Designing a nanobody against Killer protein

A loop proline, close to two aspartates and flanked by leucines, is the landmark of this site on Killer protein from Gammaproteobacteria. The binder is a nanobody (VHH). Nothing here is measured: structures and outcomes alike are computed predictions.

Target sequence: MIKSFKSKKLKQFNSGDTSKVAQAHKKKIEIILNALDTATSINDLDLPGLDLHSYAEYTPTRWSLKVSANYRIFFEWDGANVRNVDYDDPH

Starting nanobody: QLQLVESGGGLVQAGGSLRLSCTASGSTKAMGWFRQGPGKEREFVAYILRSGGITYYADSVKGRFTISRDNAKNTLYLQMNSLKSEDTAVYYCAAKGKRGDRSEDVWGKGTRVTVSS

Here is the predicted structure of the unmutated complex.
């Protein structure tokens, strides 16, 4: 379950206002946010095409899922819930 | 090497139903369906986890499509009801497989679905 957002754009998207993200990314963001909200373990997010990635150098560990070649959704996993959902270009 | 083979595609009238199958050559973790319509990029349709208890759907197919799996047969299904012309696409099966310590995506070659009005 998503408990917090760092990205204002994704917070608005999750509330129904999708106008702040590119049209080409909307469907991918929609499924990623749905998966983040329903996941009960981190392995539930290891889905074909989403390229689940961990960044163990962060405290707490940061994770990401792929939106496009240039954009990923970042988050933290606390053992039960998703926090600090963010949207960024990792390049 | 994990291999995926789709079947069950064909021509169907709008409002009709079709069931797609995907047979995996071995056990899989999460599986899903994607599709690519004419002149479009590949898009997500549905996911199902290994246990079959957790599913995710694209909004465009919710309530019309049902993903399911039979782990004893290594087979993934997509029941497609109330089909529309916009559902016309090549449908691809996808799965998470393992290669050593890595999790890898595996894709089928696709099965064509054409919805006529």
């Amino acid at each position: 379950m998503i408990k917090s957002f760092k990205s204002k754009k994704l917070k608005q998207f999750n509330s129904g206002d999708t106008s702040k993200v590119a049209q080409a990314h909307k469907k991918k963001i929609e499924i990623i946010l749905n998966a983040l909200d329903t996941a009960t373990s981190i392995n539930d997010l290891d889905l074909p095409g989403l390229d689940l990635h961990s960044y163990a150098e962060y405290t707490p560990t940061r994770w990401s899922l792929k939106v496009s070649a240039n954009y990923r959704i970042f988050f933290e996993w606390d053992g039960a819930n998703v926090r600090n959902v963010d949207y960024d270009d990792p390049h | 090497q994990l291999q995926l083979v789709e079947s069950g595609g064909g021509l169907v009238q709008a409002g009709g139903s079709l069931r797609l199958s995907c047979t995996a050559s071995g056990s899989t973790k999460a599986m899903g369906w994607f599709r690519q319509g004419p002149g479009k990029e590949r898009e997500f349709v549905a996911y199902i986890l290994r246990s079959g208890g957790i599913t995710y759907y694209a909004d465009s197919v919710k309530g019309r499509f049902t993903i399911s799996r039979d782990n004893a047969k290594n087979t993934l299904y997509l029941q497609m009801n109330s089909l529309k012309s916009e559902d016309t696409a090549v449908y691809y099966c996808a799965a998470k497989g393992k290669r050593g310590d890595r999790s890898e995506d595996v894709w089928g070659k696709g099965t064509r679905v054409t919805v006529s009005s």

Numbering runs sequentially along each chain and follows no antibody scheme. Every edit is in the nanobody, and each variant is built on and compared with the current lead, initially the starting sequence.

1. Lys96Ala and Ser103Glu. Lys96 lies against the target's Asp46, Leu47 and Pro48 and forms a salt bridge with Asp46, to which Ser103 also hydrogen-bonds. Predicted binding is sharply reduced, and no reliable pose emerges. Removing a positive charge and adding a negative one beside an aspartate probably works against the pair, though the two effects cannot be separated.

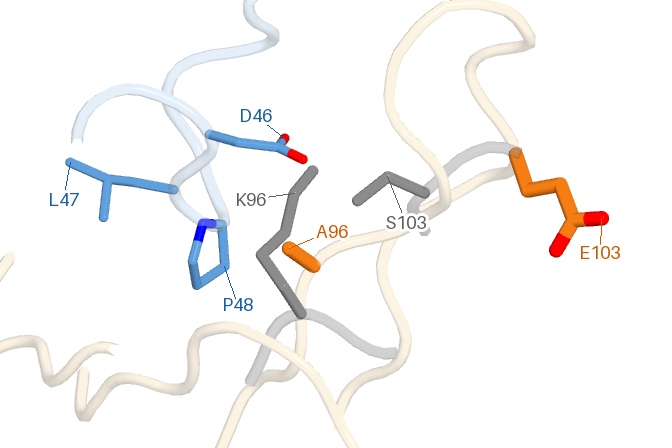
Lys96Ala and Ser103Glu, with old side chains in gray, new ones in orange, and the target's Asp46, Leu47 and Pro48 in blue. Throughout, dashed lines are the polar contacts of just the one model drawn; only those that persist from model to model count as bonds in the text.

2. Lys96Tyr and Ser103Arg replace the same two partners of target Asp46. The variant is far inferior by the score, and its placement is too uncertain to read contacts from. Apparently an arginine at 103 cannot stand in for the lysine, at least with a bulky ring at 96.

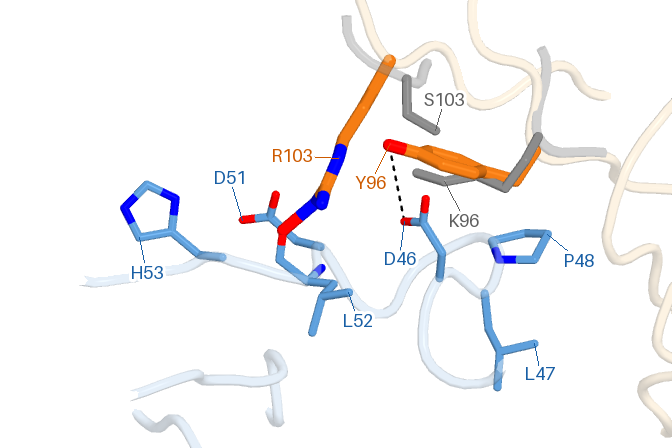
Lys96Tyr and Ser103Arg near the target's Asp46, Pro48, Asp51 and His53.

3. Ala30Phe and Lys96Val. Ala30 touches target Leu47, next to the aspartate that Lys96 pairs with. Predicted binding is greatly reduced, with no dependable bound arrangement. Valine cannot form the salt bridge and phenylalanine may crowd a space that fits alanine; either could be responsible.

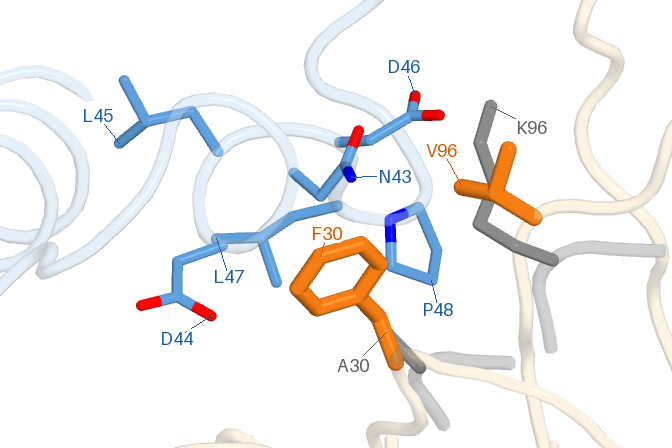
Ala30Phe and Lys96Val along the target stretch from Asn43 to Pro48.

4. Lys96Leu alone changes the side chain spanning target Asp46, Leu47 and Pro48. The result is a large reduction in predicted binding, and the nanobody finds no convincing position. Leucine offers hydrocarbon for packing but lacks lysine's reach and charge, which suggests that the charged tip matters.

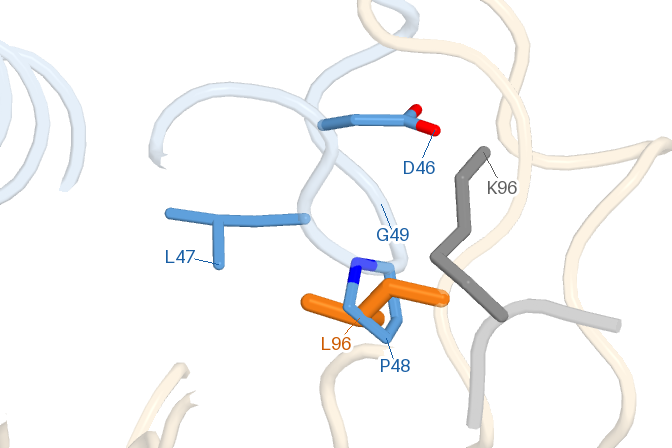
Lys96Leu laid onto the earlier design's pose, with the target's Asp46 through Gly49.

5. Tyr56Asn and Ser103His. Tyr56 rests on target Ala35 and Leu47 and hydrogen-bonds to Thr38, while Ser103 bonds to target Asp46. This pair is inferior by the score. Asn56 touches target Asn34 and hydrogen-bonds to the Ile31 backbone, and His103 only grazes Asp46. The new contacts seem not to repay the loss of nonpolar packing, the original hydrogen bonds, or both.

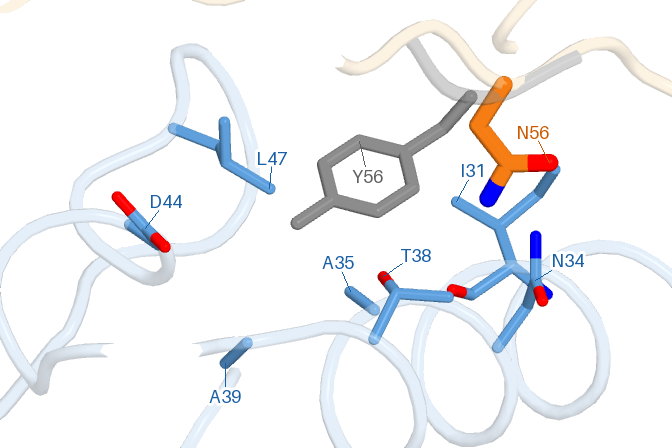
Tyr56Asn among the target's Ile31, Asn34, Ala35, Thr38 and Leu47.

6. Leu49Thr shortens a side chain that leans on target Asp44. Predicted binding is essentially unchanged, and the starting design remains the current lead. Thr49 hardly reaches Asp44, so the leucine's contact there probably contributes little.

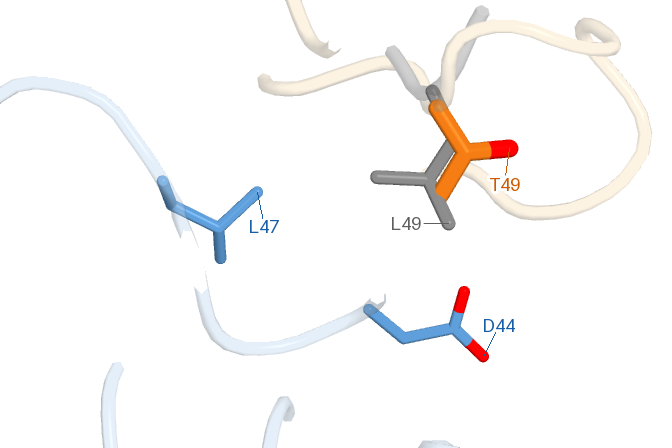
Leu49Thr beside the target's Asp44 and Leu47.

7. Tyr47Phe and Asp105Leu. Tyr47 nestles among target Ile31, Leu47, Pro48 and Leu50 and hydrogen-bonds to the Pro48 backbone. Asp105 touches that proline and bonds to the backbone of target Gly49. Predicted binding is heavily reduced, leaving no trustworthy pose. Neither new side chain can hydrogen-bond, so the likely cost is losing one or both ties to the loop backbone.

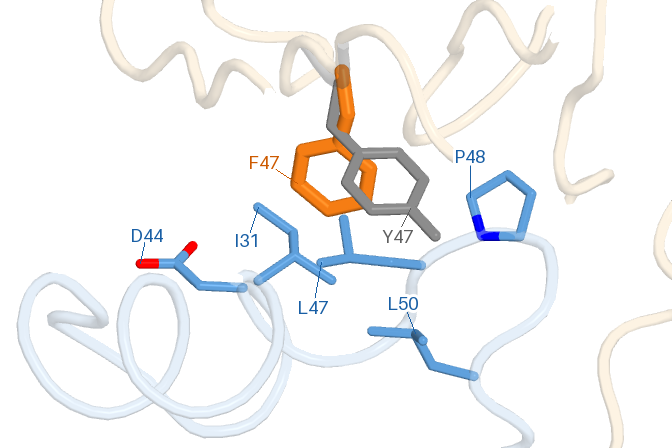
Tyr47Phe laid onto the earlier design's pose, with the target's Ile31, Leu47, Pro48 and Leu50.

8. Tyr47Phe by itself removes just the hydroxyl that bonds to the backbone of target Pro48. Predicted binding is reduced. The ring still meets target Leu47, Pro48 and Leu50, but the hydrogen bond and the Ile31 contact are gone. The hydroxyl plausibly both grips the loop and positions the ring. The steeper fall in variant 7 suggests that Asp105Leu does harm of its own.

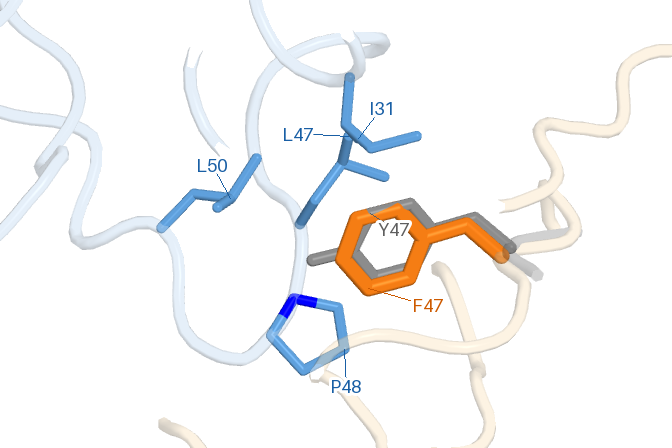
Tyr47Phe surrounded by the target's Ile31, Leu47, Pro48 and Leu50.

9. Tyr56Phe and Asp105Asn alter the side chains that hydrogen-bond to target Thr38 and the Gly49 backbone, respectively. Although both edits are conservative, the variant is far inferior by the score and cannot be placed with confidence. Asparagine may accept the backbone hydrogen bond less well than a carboxylate does, but the missing tyrosine hydroxyl could also contribute.

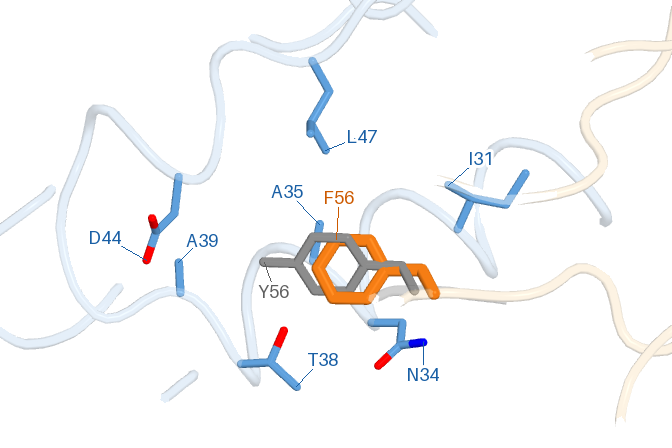
Tyr56Phe facing the target's Asn34, Ala35, Thr38 and Leu47.

10. Leu49Ile and Tyr56Leu. Leu49 contacts target Asp44, and Tyr56 contacts target Ala35, Thr38 and Leu47. Predicted binding is improved, and this becomes the current lead. Ile49 stays against Asp44, while Leu56 sits on target Asn34 and Ala35. The Thr38 hydrogen bond is evidently dispensable here. A compact aliphatic group may suit this helix face, although neither edit is tested alone.

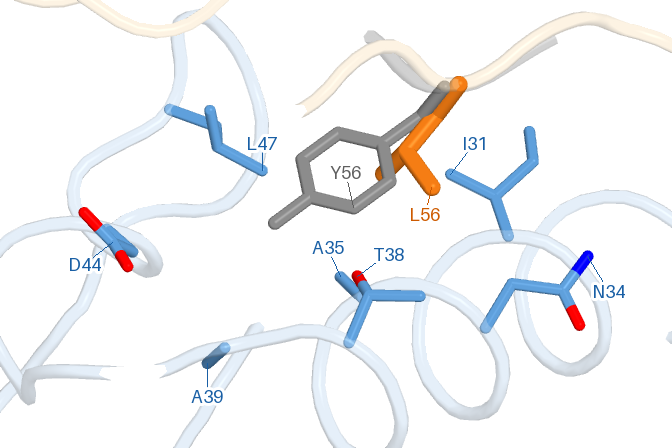
Tyr56Leu with the target's Ile31, Asn34, Ala35 and Thr38.

11. Lys96Asp reverses the charge that pairs with target Asp46. Against the current lead, predicted binding is severely reduced, and no credible pose remains. A short acidic side chain would be expected to repel Asp46 and give up packing along the loop, consistent with the other replacements of this lysine.

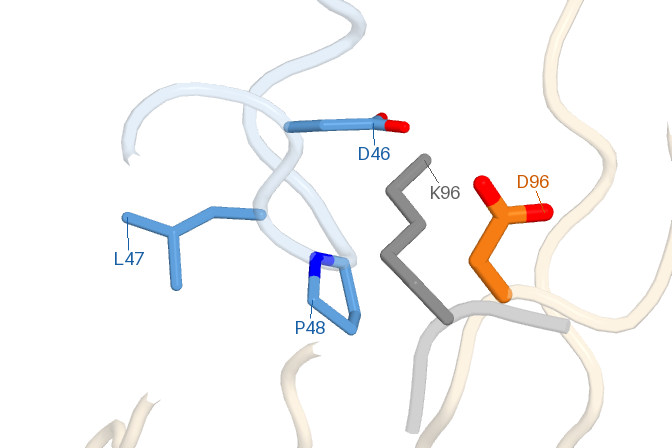
Lys96Asp next to the target's Asp46, Leu47 and Pro48.

12. Ile49Met puts a longer, unbranched chain where isoleucine touches target Asp44. The variant is superior by the score and takes over as the current lead. Met49 reaches target Leu47 as well as Asp44, and the nanobody's Ser51 gains a hydrogen bond to that aspartate. Methionine's flexibility and length probably let it find nonpolar surface that leucine, threonine and isoleucine miss.

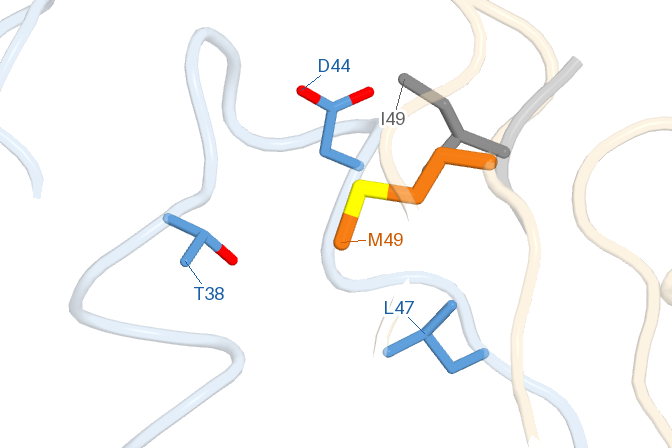
Ile49Met near the target's Thr38, Asp44 and Leu47.

13. Tyr47Phe and Ala94Ile. Both original residues touch target Pro48, and the tyrosine also bonds to its backbone and meets Ile31, Leu47 and Leu50. Predicted binding is strongly reduced. Phe47 loses the hydrogen bond and the Leu50 contact, Ile94 still touches Pro48, and the nanobody's Ser51 lets go of target Asp44. The hydroxyl's loss already carries a cost in variant 8, and extra bulk at 94 may add to it by shifting the fit.

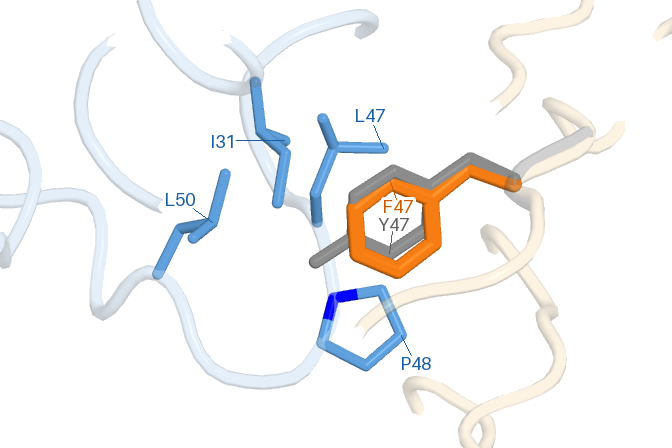
Tyr47Phe and the target's Ile31, Leu47, Pro48 and Leu50.

14. Ser51Ala and Ile54Leu. Ser51 hydrogen-bonds to target Asp44, while Ile54 only brushes target Thr38, Thr40 and Asp44. With predicted binding about unchanged, neither edit is kept. Ala51 makes only slight contact with Asp44, and Leu54 settles against Thr38. Either the serine's bond is worth little or the new packing offsets its loss.

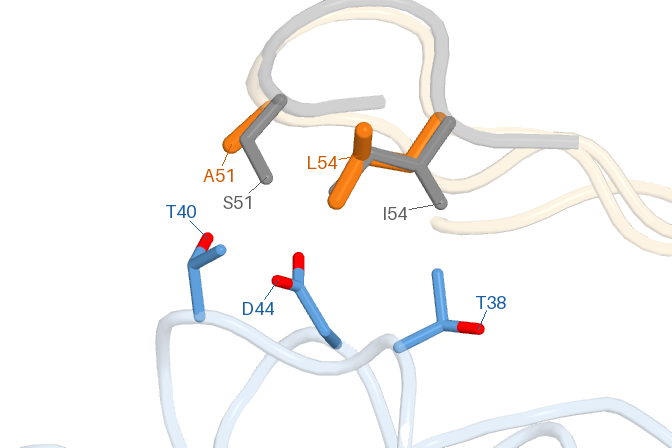
Ser51Ala and Ile54Leu by the target's Thr38, Thr40 and Asp44.

15. Leu56Tyr and Ala95Ser. Leu56 rests on target Asn34 and Ala35, and Ala95 just skims target Pro48. By the score, the result is far inferior. Tyr56 keeps those contacts and recovers target Leu47 and the Thr38 hydrogen bond, while Ser95 remains marginal. Elsewhere, the nanobody's Ala30 loses Leu47 and its Ser51 loses the Asp44 bond. The larger ring or the new serine may displace neighbours; contacts at the edited positions do not explain the drop.

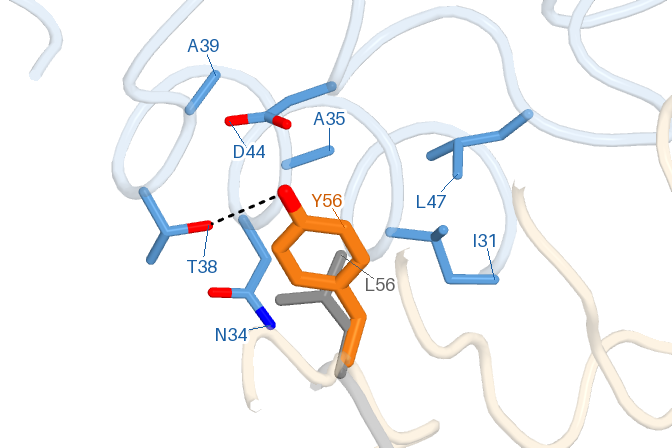
Leu56Tyr alongside the target's Asn34, Ala35, Thr38 and Leu47.

16. Arg50Pro and Asp105Glu. Arg50 has no lasting contact with the target, whereas Asp105 touches target Pro48 and bonds to the Gly49 backbone. Predicted binding is improved, and both edits join the current lead. Pro50 meets target Asp44, Glu105 preserves both of Asp105's interactions, and the nanobody's Phe34 regains the Pro48 contact it has in the starting design. Proline may stiffen its loop, or glutamate may reach the backbone more comfortably; the credit cannot be divided.

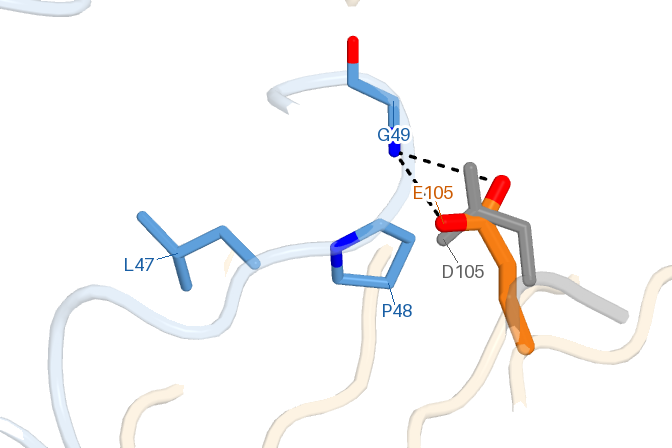
Asp105Glu beside the target's Leu47, Pro48 and Gly49.

The best design overall is variant 16, which carries Leu49Met, Arg50Pro, Tyr56Leu and Asp105Glu relative to the start. It is far superior to the starting nanobody by the score, and its interface is predicted with confidence.

Final nanobody: QLQLVESGGGLVQAGGSLRLSCTASGSTKAMGWFRQGPGKEREFVAYIMPSGGITLYADSVKGRFTISRDNAKNTLYLQMNSLKSEDTAVYYCAAKGKRGDRSEEVWGKGTRVTVSS

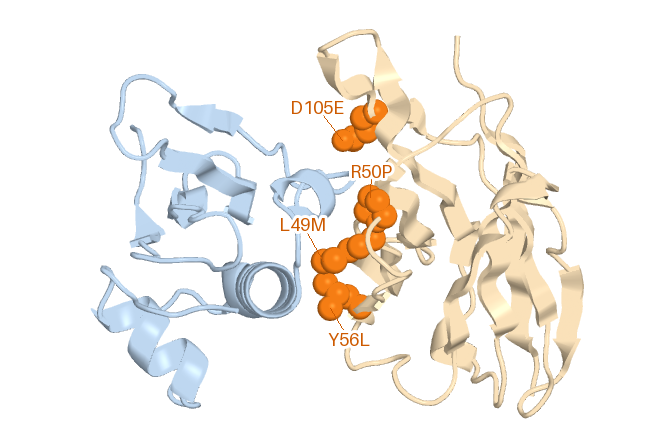
The whole final complex, with the target in pale blue, the nanobody in pale orange and side chains that differ from the start as orange spheres.

The predictions favor a binder that holds the target's Asp46 to Leu50 loop with precisely placed polar groups. That means lysine at nanobody position 96 for the Asp46 salt bridge, tyrosine at 47 for packing and a bond to the Pro48 backbone, and probably a carboxylate at 105 for the Gly49 backbone. The nanobody's Lys29 and Ser103 also engage Asp46, though neither is tested alone.

Toward the target's helices, the predictions favor nonaromatic, nonpolar side chains. In the final model, the nanobody's Met49 spans target Ala35, Asp44 and Leu47, its Leu56 covers Asn34, Ala35 and Thr38, and its Pro50 meets Asp44. Only methionine's benefit is isolated, and positions 51 and 54 appear more tolerant.

Avoid replacing the nanobody's Lys96 or removing its Tyr47 hydroxyl. On the weaker evidence of paired edits, the predictions also disfavor extra bulk at 30, 94 or 103, an uncharged residue at 105, and serine at 95 combined with tyrosine at 56.